Interviewer: The target is a bacterial GDP-mannose 4,6 dehydratase, with this sequence: MVYASSSSVYGSNKKVPYATEDQVDNPVSLYAATKKSNELMAHAYSKLYDIPATGLRFFTVYGSAGRPDMAYFKFTNKLVKGEKIQIYNYGDMYRDFTYIDDIVTGVVNVMNKAPKPNGDGVRYKVYNIGNNSPESLMDFVNTLEQKLMKYGIIDHEAEKELLPMQPGDVYQTYADVSALERDFGFKPSTSLDEGLDRFAKWYKEYYKVGGDK

The starting minibinder is: HLSFSELFRFVLKELVYQSATDPDDDEVTEAMEELAYLQRRGKDDKSELKKILKKLAKSPNASPEVVEYVKNQ

A model of the two together, with the target as the first chain:
């Protein structure tokens, strides 16, 4: 059994990089509580029925064929419409942006290899899937704008409204992926520059926007 | 047009995106188990992958590319 969890389970933990050994007992949102509940239920199910279970904590997902309600896609749609964008904590926040194809590869790898029994004899394990590369929010936005201009999707940078940090938001998140790399010989490695280039190219082709380039 | 492997990854891509935004993971977990079964079986059955995509396309937050693919099948 492979199930989805989220980096949100780390809540307001201050220690970085986030390690799967860190305590995650204090979720700060309903979404995080739901993802933590998935981890607990999967452990109980694995113990009771001796079914191997692997949990995957996804770090900030982005890429081609994404959902329009995701932050990076919303930014792109606002940029294309020429609308002002809101950037929290003045762009001084760090996330482990993880390209979608690397996450999919990670999921395929874990589907092919059941976890061994842990110290309590339960065939259960949780992995982080993240790029292990914290990037600033401002660098993300600037790189996104550069790629959208490169493909002729937009012709200028957006007007930006710089805002203070939202209550309960976290300054920095990024993954410790040592266990993933050790157990599968794989780690996410697509750079932000390459990942946003692929996204912008996909966006141009899918929505048939911009000029020839 | 997509190979079995390409369609398998297309389904996984949508599952990852839906899990990243949707708190209800029961459908995602069920689909993950179906994909694992199809992979272990070793038969390239695209019709089963298309059934999973049809379910995912019903989500109000389904990716536009998934909705379009399902409409064209």
């Amino acid at each position: 059994m492979v199930y989805a969890s989220s980096s949100s389970v780390y809540g307001s933990n201050k220690k970085v990089p986030y390690a799967t050994e860190d305590q995650v007992d204090n979720p700060v949102s309903l979404y995080a509580a739901t993802k933590k509940s998935n981890e607990l239920m999967a452990h109980a199910y694995s113990k009771l029925y001796d079914i191997p279970a692997t949990g995957l904590r996804f770090f900030t997902v982005y890429g081609s064929a994404g959902r329009p309600d995701m932050a990076y896609f919303k930014f792109t749609n606002k940029l294309v419409k020429g609308e002002k964008i809101q950037i929290y904590n003045y762009g001084d926040m760090y996330r482990d942006f993880t390209y979608i194809d690397d996450i999919v590869t990670g999921v395929v790898n874990v589907m092919n290899k059941a976890p061994k029994p842990n110290g309590d004899g339960v065939r259960y394990k949780v992995y982080n899937i993240g790029n292990n590369s914290p990037e600033s929010l401002m660098d993300f936005v600037n790189t996104l704008e550069q790629k959208l201009m490169k493909y002729g999707i937009i012709d200028h940078e957006a007007e930006k409204e710089l805002l203070p940090m939202q209550p309960g938001d976290v300054y920095q998140t990024y993954a410790d992926v040592s266990a993933l790399e050790r157990d599968f010989g794989f780690k996410p490695s697509t750079s932000l520059d390459e990942g946003l280039d692929r996204f912008a190219k996909w966006y141009k082709e899918y929505y048939k926007v911009g000029g020839d380039k | 047009h997509l190979s079995f492997s390409e369609l398998f990854r297309f389904v996984l891509k949508e599952l990852v995106y839906q899990s990243a935004t949707d708190p209800d993971d029961d459908e995602v977990t069920e689909a993950m188990e179906e994909l694992a079964y199809l992979q272990r079986r070793g038969k390239d059955d695209k019709s089963e992958l298309k059934k999973i995509l049809k379910k995912l396309a019903k989500s109000p937050n389904a990716s536009p590319e998934v909705v379009e693919y399902v409409k064209n099948q």

Designer: All structures and binding effects here are computed estimates that would need confirming by experiment.

Interviewer: The first mutant changes the binder's Y to D at position 17 and P to S at position 23. Is it predicted to bind worse than the starting sequence?

Designer: No, they're comparable, so the start remains the parent sequence. Y17 lies against target V61, A65 through R67, M70 and I100, and hydrogen-bonds to the G63 and S64 backbone. D17 reaches only R67, and S23 gives up the proline's packing on target Y31 and T34. The contacts don't explain why losing so much costs so little.

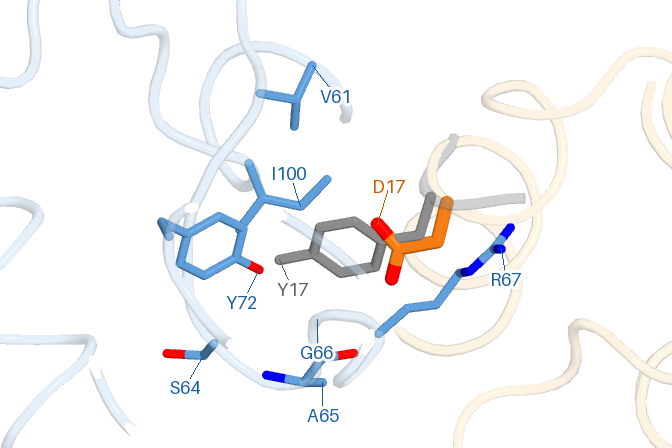
Y to D at binder position 17 near target V61, R67 and I100, with the old side chain gray, the new one orange and target residues blue. These views use one predicted model apiece and draw its polar contacts as dashes; the text follows the consensus of the predictions, so the two can differ.

Interviewer: Is predicted binding gained or reduced with T to Y at position 21 and E to L at position 33?

Designer: Reduced, and the parent sequence stays. Y21 still rests on target R67 but lacks the threonine's hydrogen bond, while L33 touches target M1 as the glutamate does. Binder V16 and Y17 also lose some packing, so the bulky ring may be unsettling the first helix.

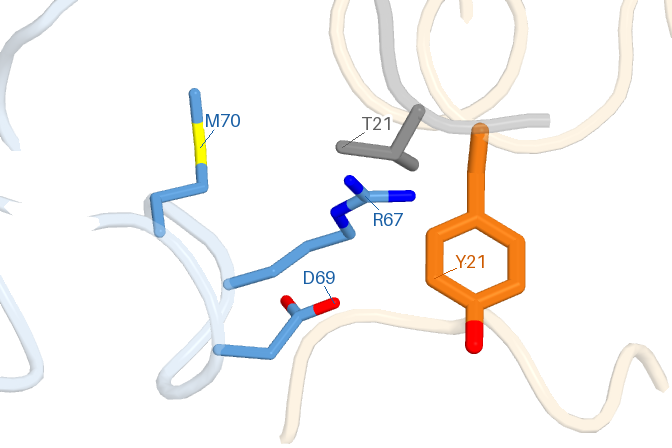
T to Y at binder position 21, with target R67, D69 and M70.

Interviewer: Do K to H at position 13 and V to T at position 16 weaken or strengthen the modelled association?

Designer: They weaken it greatly and are dropped. H13 trades a salt bridge with target D101 for a hydrogen bond and leaves V104. T16 loses target V61 and brings a hydroxyl among F58, I100 and I103. Burying a polar group there is probably costly, though the two effects can't be separated.

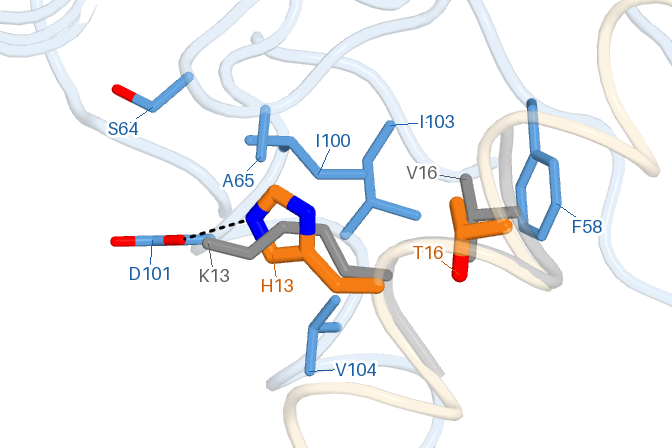
K to H at binder position 13 and V to T at 16, with target F58, I100, D101 and I103.

Interviewer: Is predicted binding lost with R to M at position 9 and S to H at position 63?

Designer: Yes, it declines sharply, so neither is kept. M9 still packs on target V104 but cannot replace the arginine's hydrogen bonds to T105 and the D101 backbone. In the binder's loop, H63 swaps a hydrogen bond to target A65 for one to G66 and presses against W202 and Y206. Lost anchoring or crowding could be responsible.

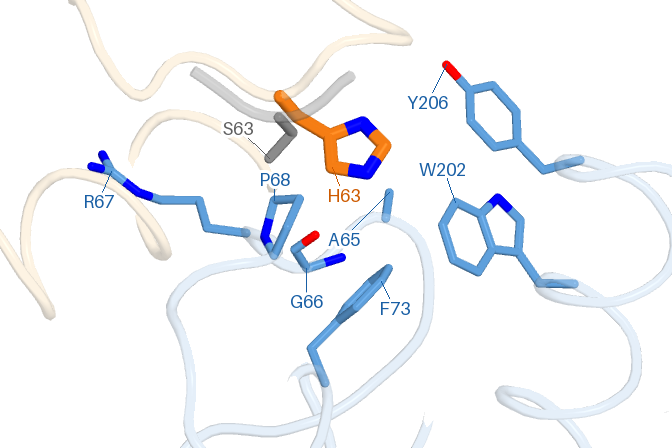
S to H at binder position 63, with target A65, G66, W202 and Y206.

Interviewer: What's your best estimate for T to I at position 21 with Q to L at position 39: is binding strengthened, weakened or preserved?

Designer: Strengthened, by this estimate, and this becomes the parent sequence. I21 gives up the hydrogen bond to target R67 but still packs on it. On the second helix, Q39 only grazes the target, whereas L39 settles against M111 and N112. A better nonpolar fit at either site may help. Binder K13 loses its salt bridge to target D101, which therefore looks dispensable.

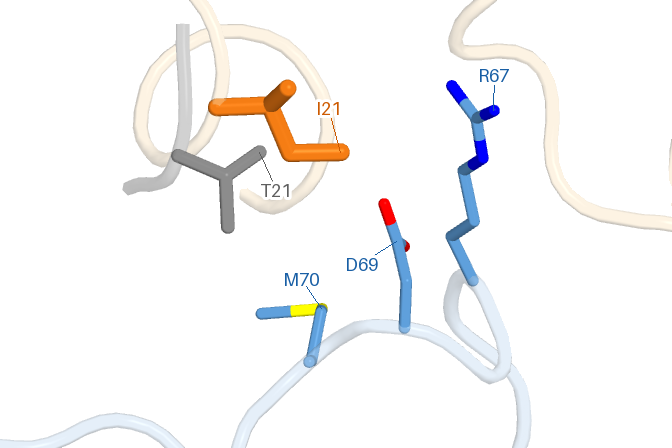
T to I at binder position 21, with target R67, D69 and M70.

Interviewer: Is the mutant with Y to L at position 17 and P to D at position 60 predicted to bind worse than this parent sequence?

Designer: Yes, worse, so it's set aside. L17 keeps only target M70, losing the tyrosine's other packing and its hydrogen bonds to G63, S64 and Y72. Position 60 hardly meets target R67 either way, but neighboring binder N61 loses its hydrogen bond there. Since aspartate at 17 is tolerated in the earlier mutant, losing the ring may not be the whole explanation.

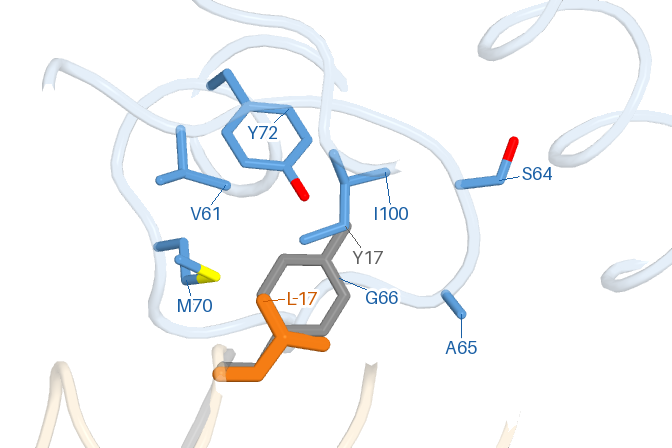
Y to L at binder position 17, with target S64, M70, Y72 and I100.

Interviewer: Is computed binding gained or reduced with V to I at position 16 and E to V at position 65?

Designer: Neither; it's about unchanged, and so is the parent sequence. I16 keeps target F58, I100 and I103 and adds V104. V65 loses hydrogen bonds to target W202 and Y206 but still packs against both and A65. Either both substitutions are mild or they offset each other.

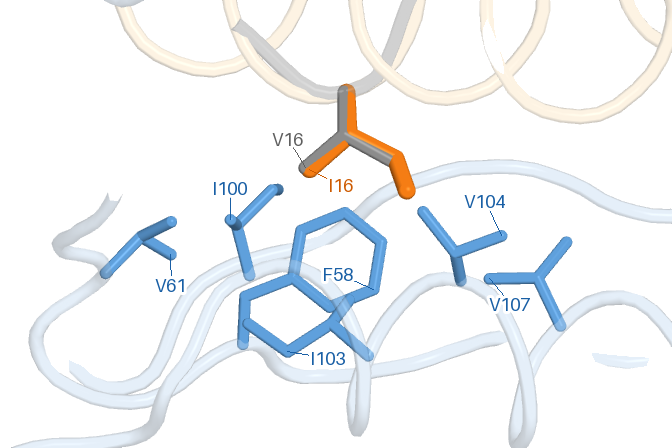
V to I at binder position 16, with target F58, I100, I103 and V104.

Interviewer: Do F to M at position 8 and L to A at position 39 weaken or strengthen the predicted association?

Designer: They weaken it, so neither carries forward. F8 covers target V108 and M111, while M8 finds no steady partner. A39 is too short to reach M111 and only brushes N112. Both withdraw nonpolar surface from the same target helix, a likely cause.

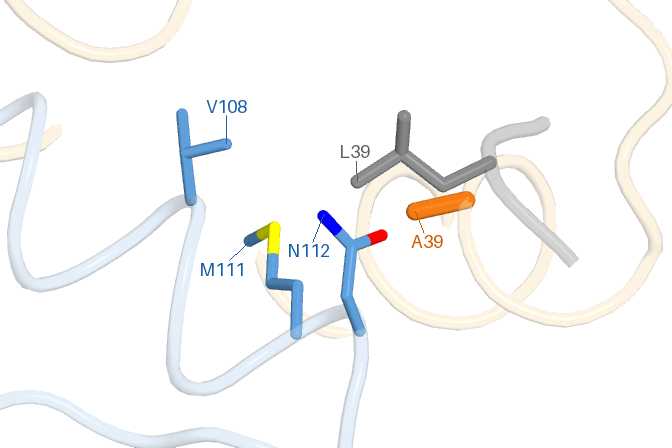
L to A at binder position 39, with target V108, M111 and N112.

Interviewer: Is modelled binding lost with M to K at position 32 and E to I at position 65?

Designer: Yes, it falls steeply, and the mutant is discarded. It has no reliable placement on the target, so its contacts are unknown. In the parent sequence, M32 sits against target V2 and M111, and E65 against A65, W202 and Y206. Valine is tolerated at 65, so I suspect the charge at the greasy position 32 more.

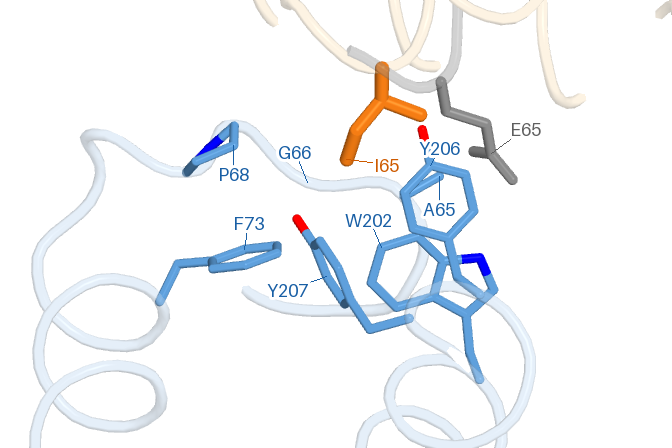
E to I at binder position 65, with target A65, W202 and Y206.

Interviewer: Would you estimate that A to I at position 20 with E to D at position 68 strengthens, weakens or preserves binding?

Designer: Strengthens it, by this estimate, giving a new parent sequence. I20 retains the alanine's backbone hydrogen bond to target Y31 and extends onto F58 and V61. D68 hydrogen-bonds to target Y206 just as E68 does. The added hydrophobic packing is the likelier source, though it isn't isolated.

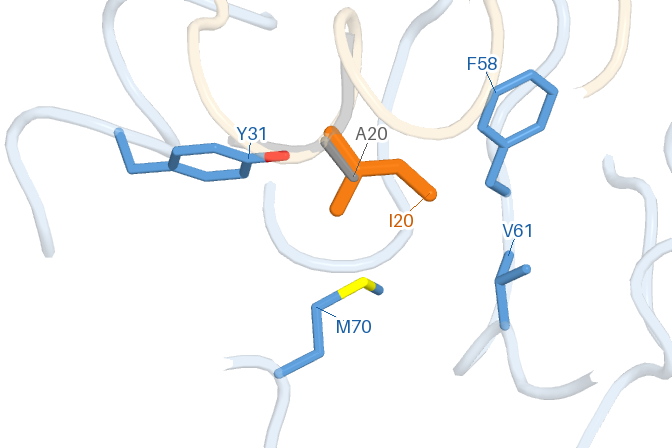
A to I at binder position 20, with target Y31, F58 and V61.

Interviewer: Is the mutant with R to L at position 9 and S to Q at position 19 a worse binder in the predictions?

Designer: Yes, far worse, and the parent sequence stands. Q19 keeps the backbone hydrogen bond to target K35 and adds contact with A4. L9, like methionine, packs on target V104 without bonding to D101 or T105. That shared loss suggests the arginine's hydrogen bonds matter.

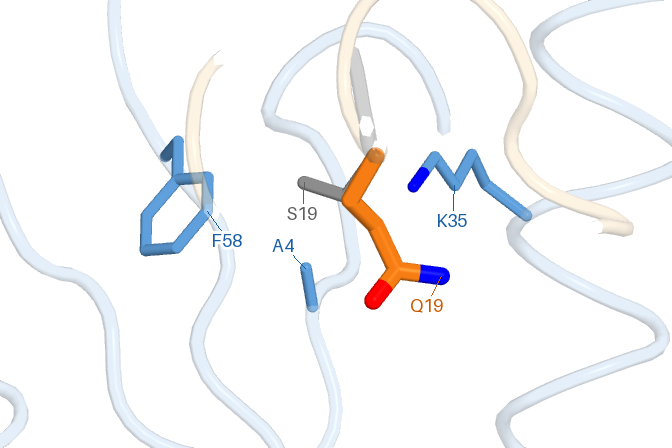
S to Q at binder position 19, with target A4, K35 and F58.

Interviewer: Is predicted binding gained or reduced with F to Y at position 8 and E to A at position 48?

Designer: Neither; it's much the same, and they aren't adopted. In this parent sequence F8 only skims target V108 and M111, as does Y8. Position 48, on the third helix, has no lasting target contact with either residue, so little changes at the interface.

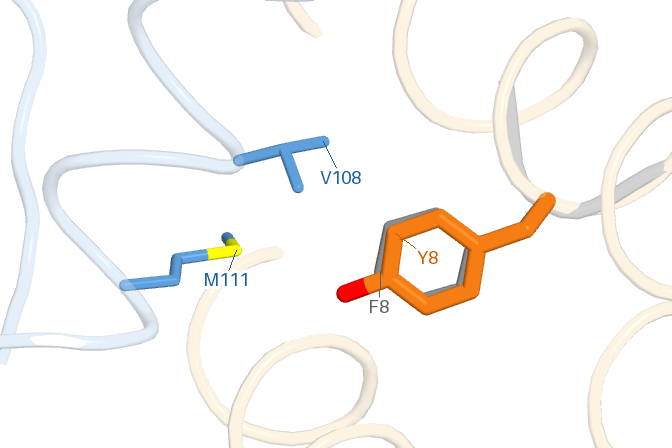
F to Y at binder position 8, with target V108 and M111.

Interviewer: Does V to I at position 16, now with R to K at position 41, weaken or strengthen the computed association?

Designer: It does neither, so the parent sequence is retained. Neither residue at 41 steadily engages the target. I16 adds target V104 and V107 to the valine's partners, again without a benefit. The pocket seems to accept isoleucine but to be adequately filled by valine.

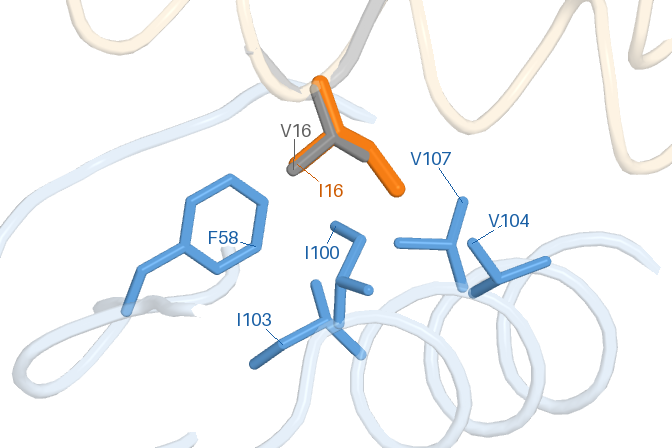
V to I at binder position 16, with target F58, I103, V104 and V107.

Interviewer: Is predicted binding lost with I to W at position 21 and M to L at position 32?

Designer: Yes, it drops heavily, and both are left behind. W21 stays on target R67 and adds M70, but binder I20 comes away from target F58. L32 keeps target M111 and loses V2. The large ring may displace its neighbor, or branched leucine may lack methionine's reach.

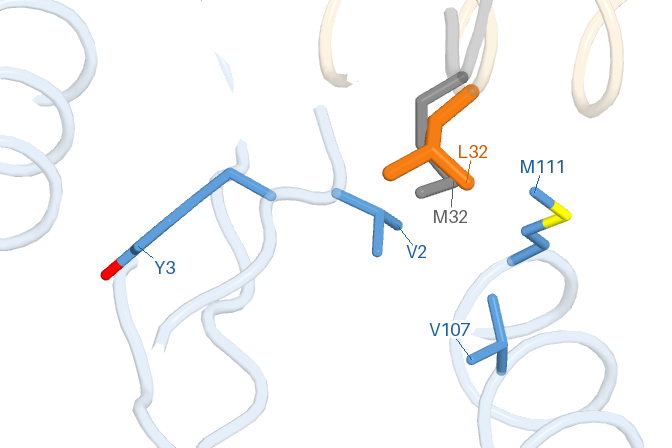
M to L at binder position 32, with target V2 and M111.

Interviewer: What's your estimate for L to M at position 12 with S to H at position 63: stronger, weaker or preserved binding?

Designer: Much weaker, by this estimate, so nothing is carried over. M12 adds target V108 and M111 to the leucine's V104 and V107. H63 leaves the serine's spot on target G66 for A65, R67, W202 and Y206, while binder P64 slips off target P68. Both mutants containing H63 fare badly, hinting at crowding despite the added contacts.

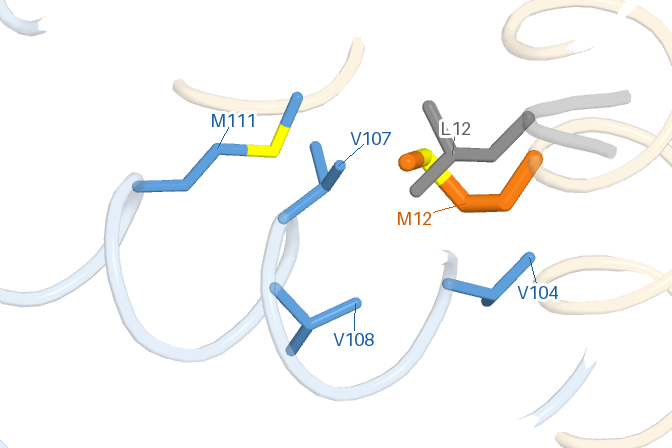
L to M at binder position 12, with target V104, V107, V108 and M111.

Interviewer: Is the mutant with I to A at position 20 and I to T at position 21 expected to bind worse than the parent sequence?

Designer: Yes, worse, so both isoleucines stay. A20 no longer reaches target F58 and V61, although T21 regains its hydrogen bond to R67 and touches M70. With binder L39 and D68 still present, this reversal shows that the isoleucine pair contributes, without saying how much each does.

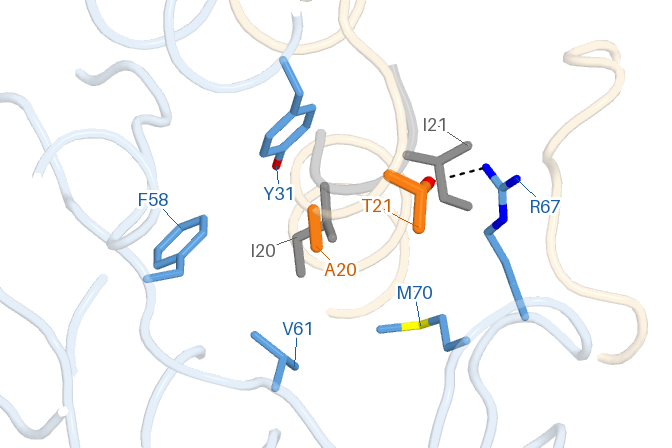
I to A at binder position 20 and I to T at 21, with target F58, V61, R67 and M70.

Interviewer: Is modelled binding gained or reduced with V to R at position 16 and I to D at position 21?

Designer: Greatly reduced, with no trustworthy bound arrangement, so the parent sequence holds. Aspartate might in principle pair with target R67, where I21 packs. But arginine puts a long, charged side chain where V16 nestles among target F58, I100 and I103, the more probable problem.

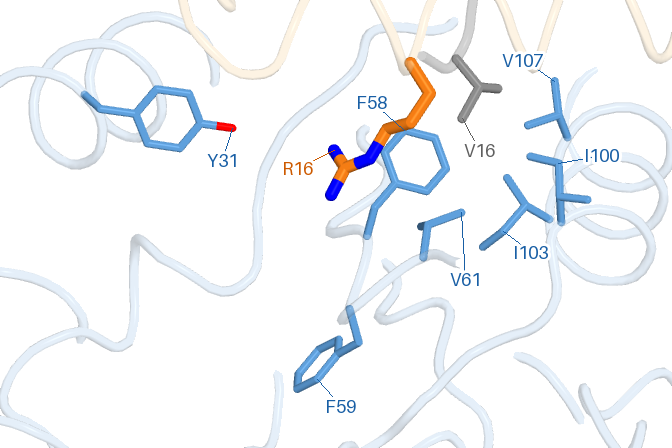
V to R at binder position 16, with target F58, I100 and I103.

Interviewer: Which design comes out best overall?

Designer: The one with A to I at position 20, T to I at 21, Q to L at 39 and E to D at 68. It has a confidently modelled interface and is predicted to bind far better than the start: HLSFSELFRFVLKELVYQSIIDPDDDEVTEAMEELAYLLRRGKDDKSELKKILKKLAKSPNASPEVVDYVKNQ

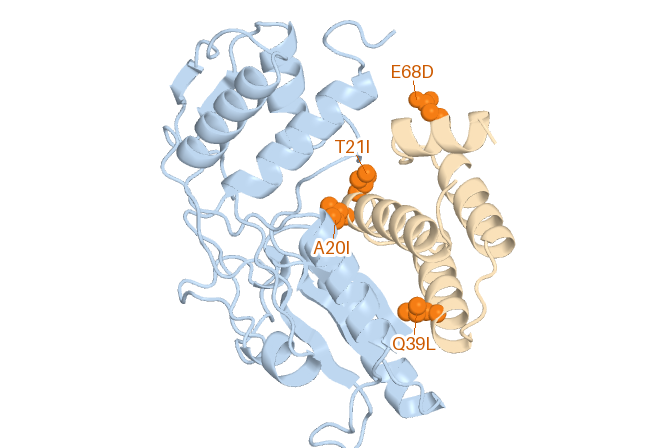
The final complex, with the target pale blue, the binder pale orange and side chains that differ from the start as orange spheres.

Interviewer: What does this target want from a binder?

Designer: Reading from paired substitutions, the predictions favor well-fitted nonpolar side chains on the first helix: leucine at 12, valine or isoleucine at 16, and isoleucine at 20, covering target F58, V61, I100, I103, V104 and V107, with isoleucine at 21 against R67. On the second helix, they favor methionine at 32 and leucine at 39 around target M111.

They also favor arginine at 9, hydrogen-bonding to target D101 and T105, and a small serine at 63. Binder Y17 and E65 make extensive contacts, yet each can be replaced in some mutants without a predicted loss.

They disfavor polar or charged side chains at 16, lysine at 32, large rings at 21 and 63, and nonpolar replacements at 9. Touching more of the target is not enough to improve the prediction.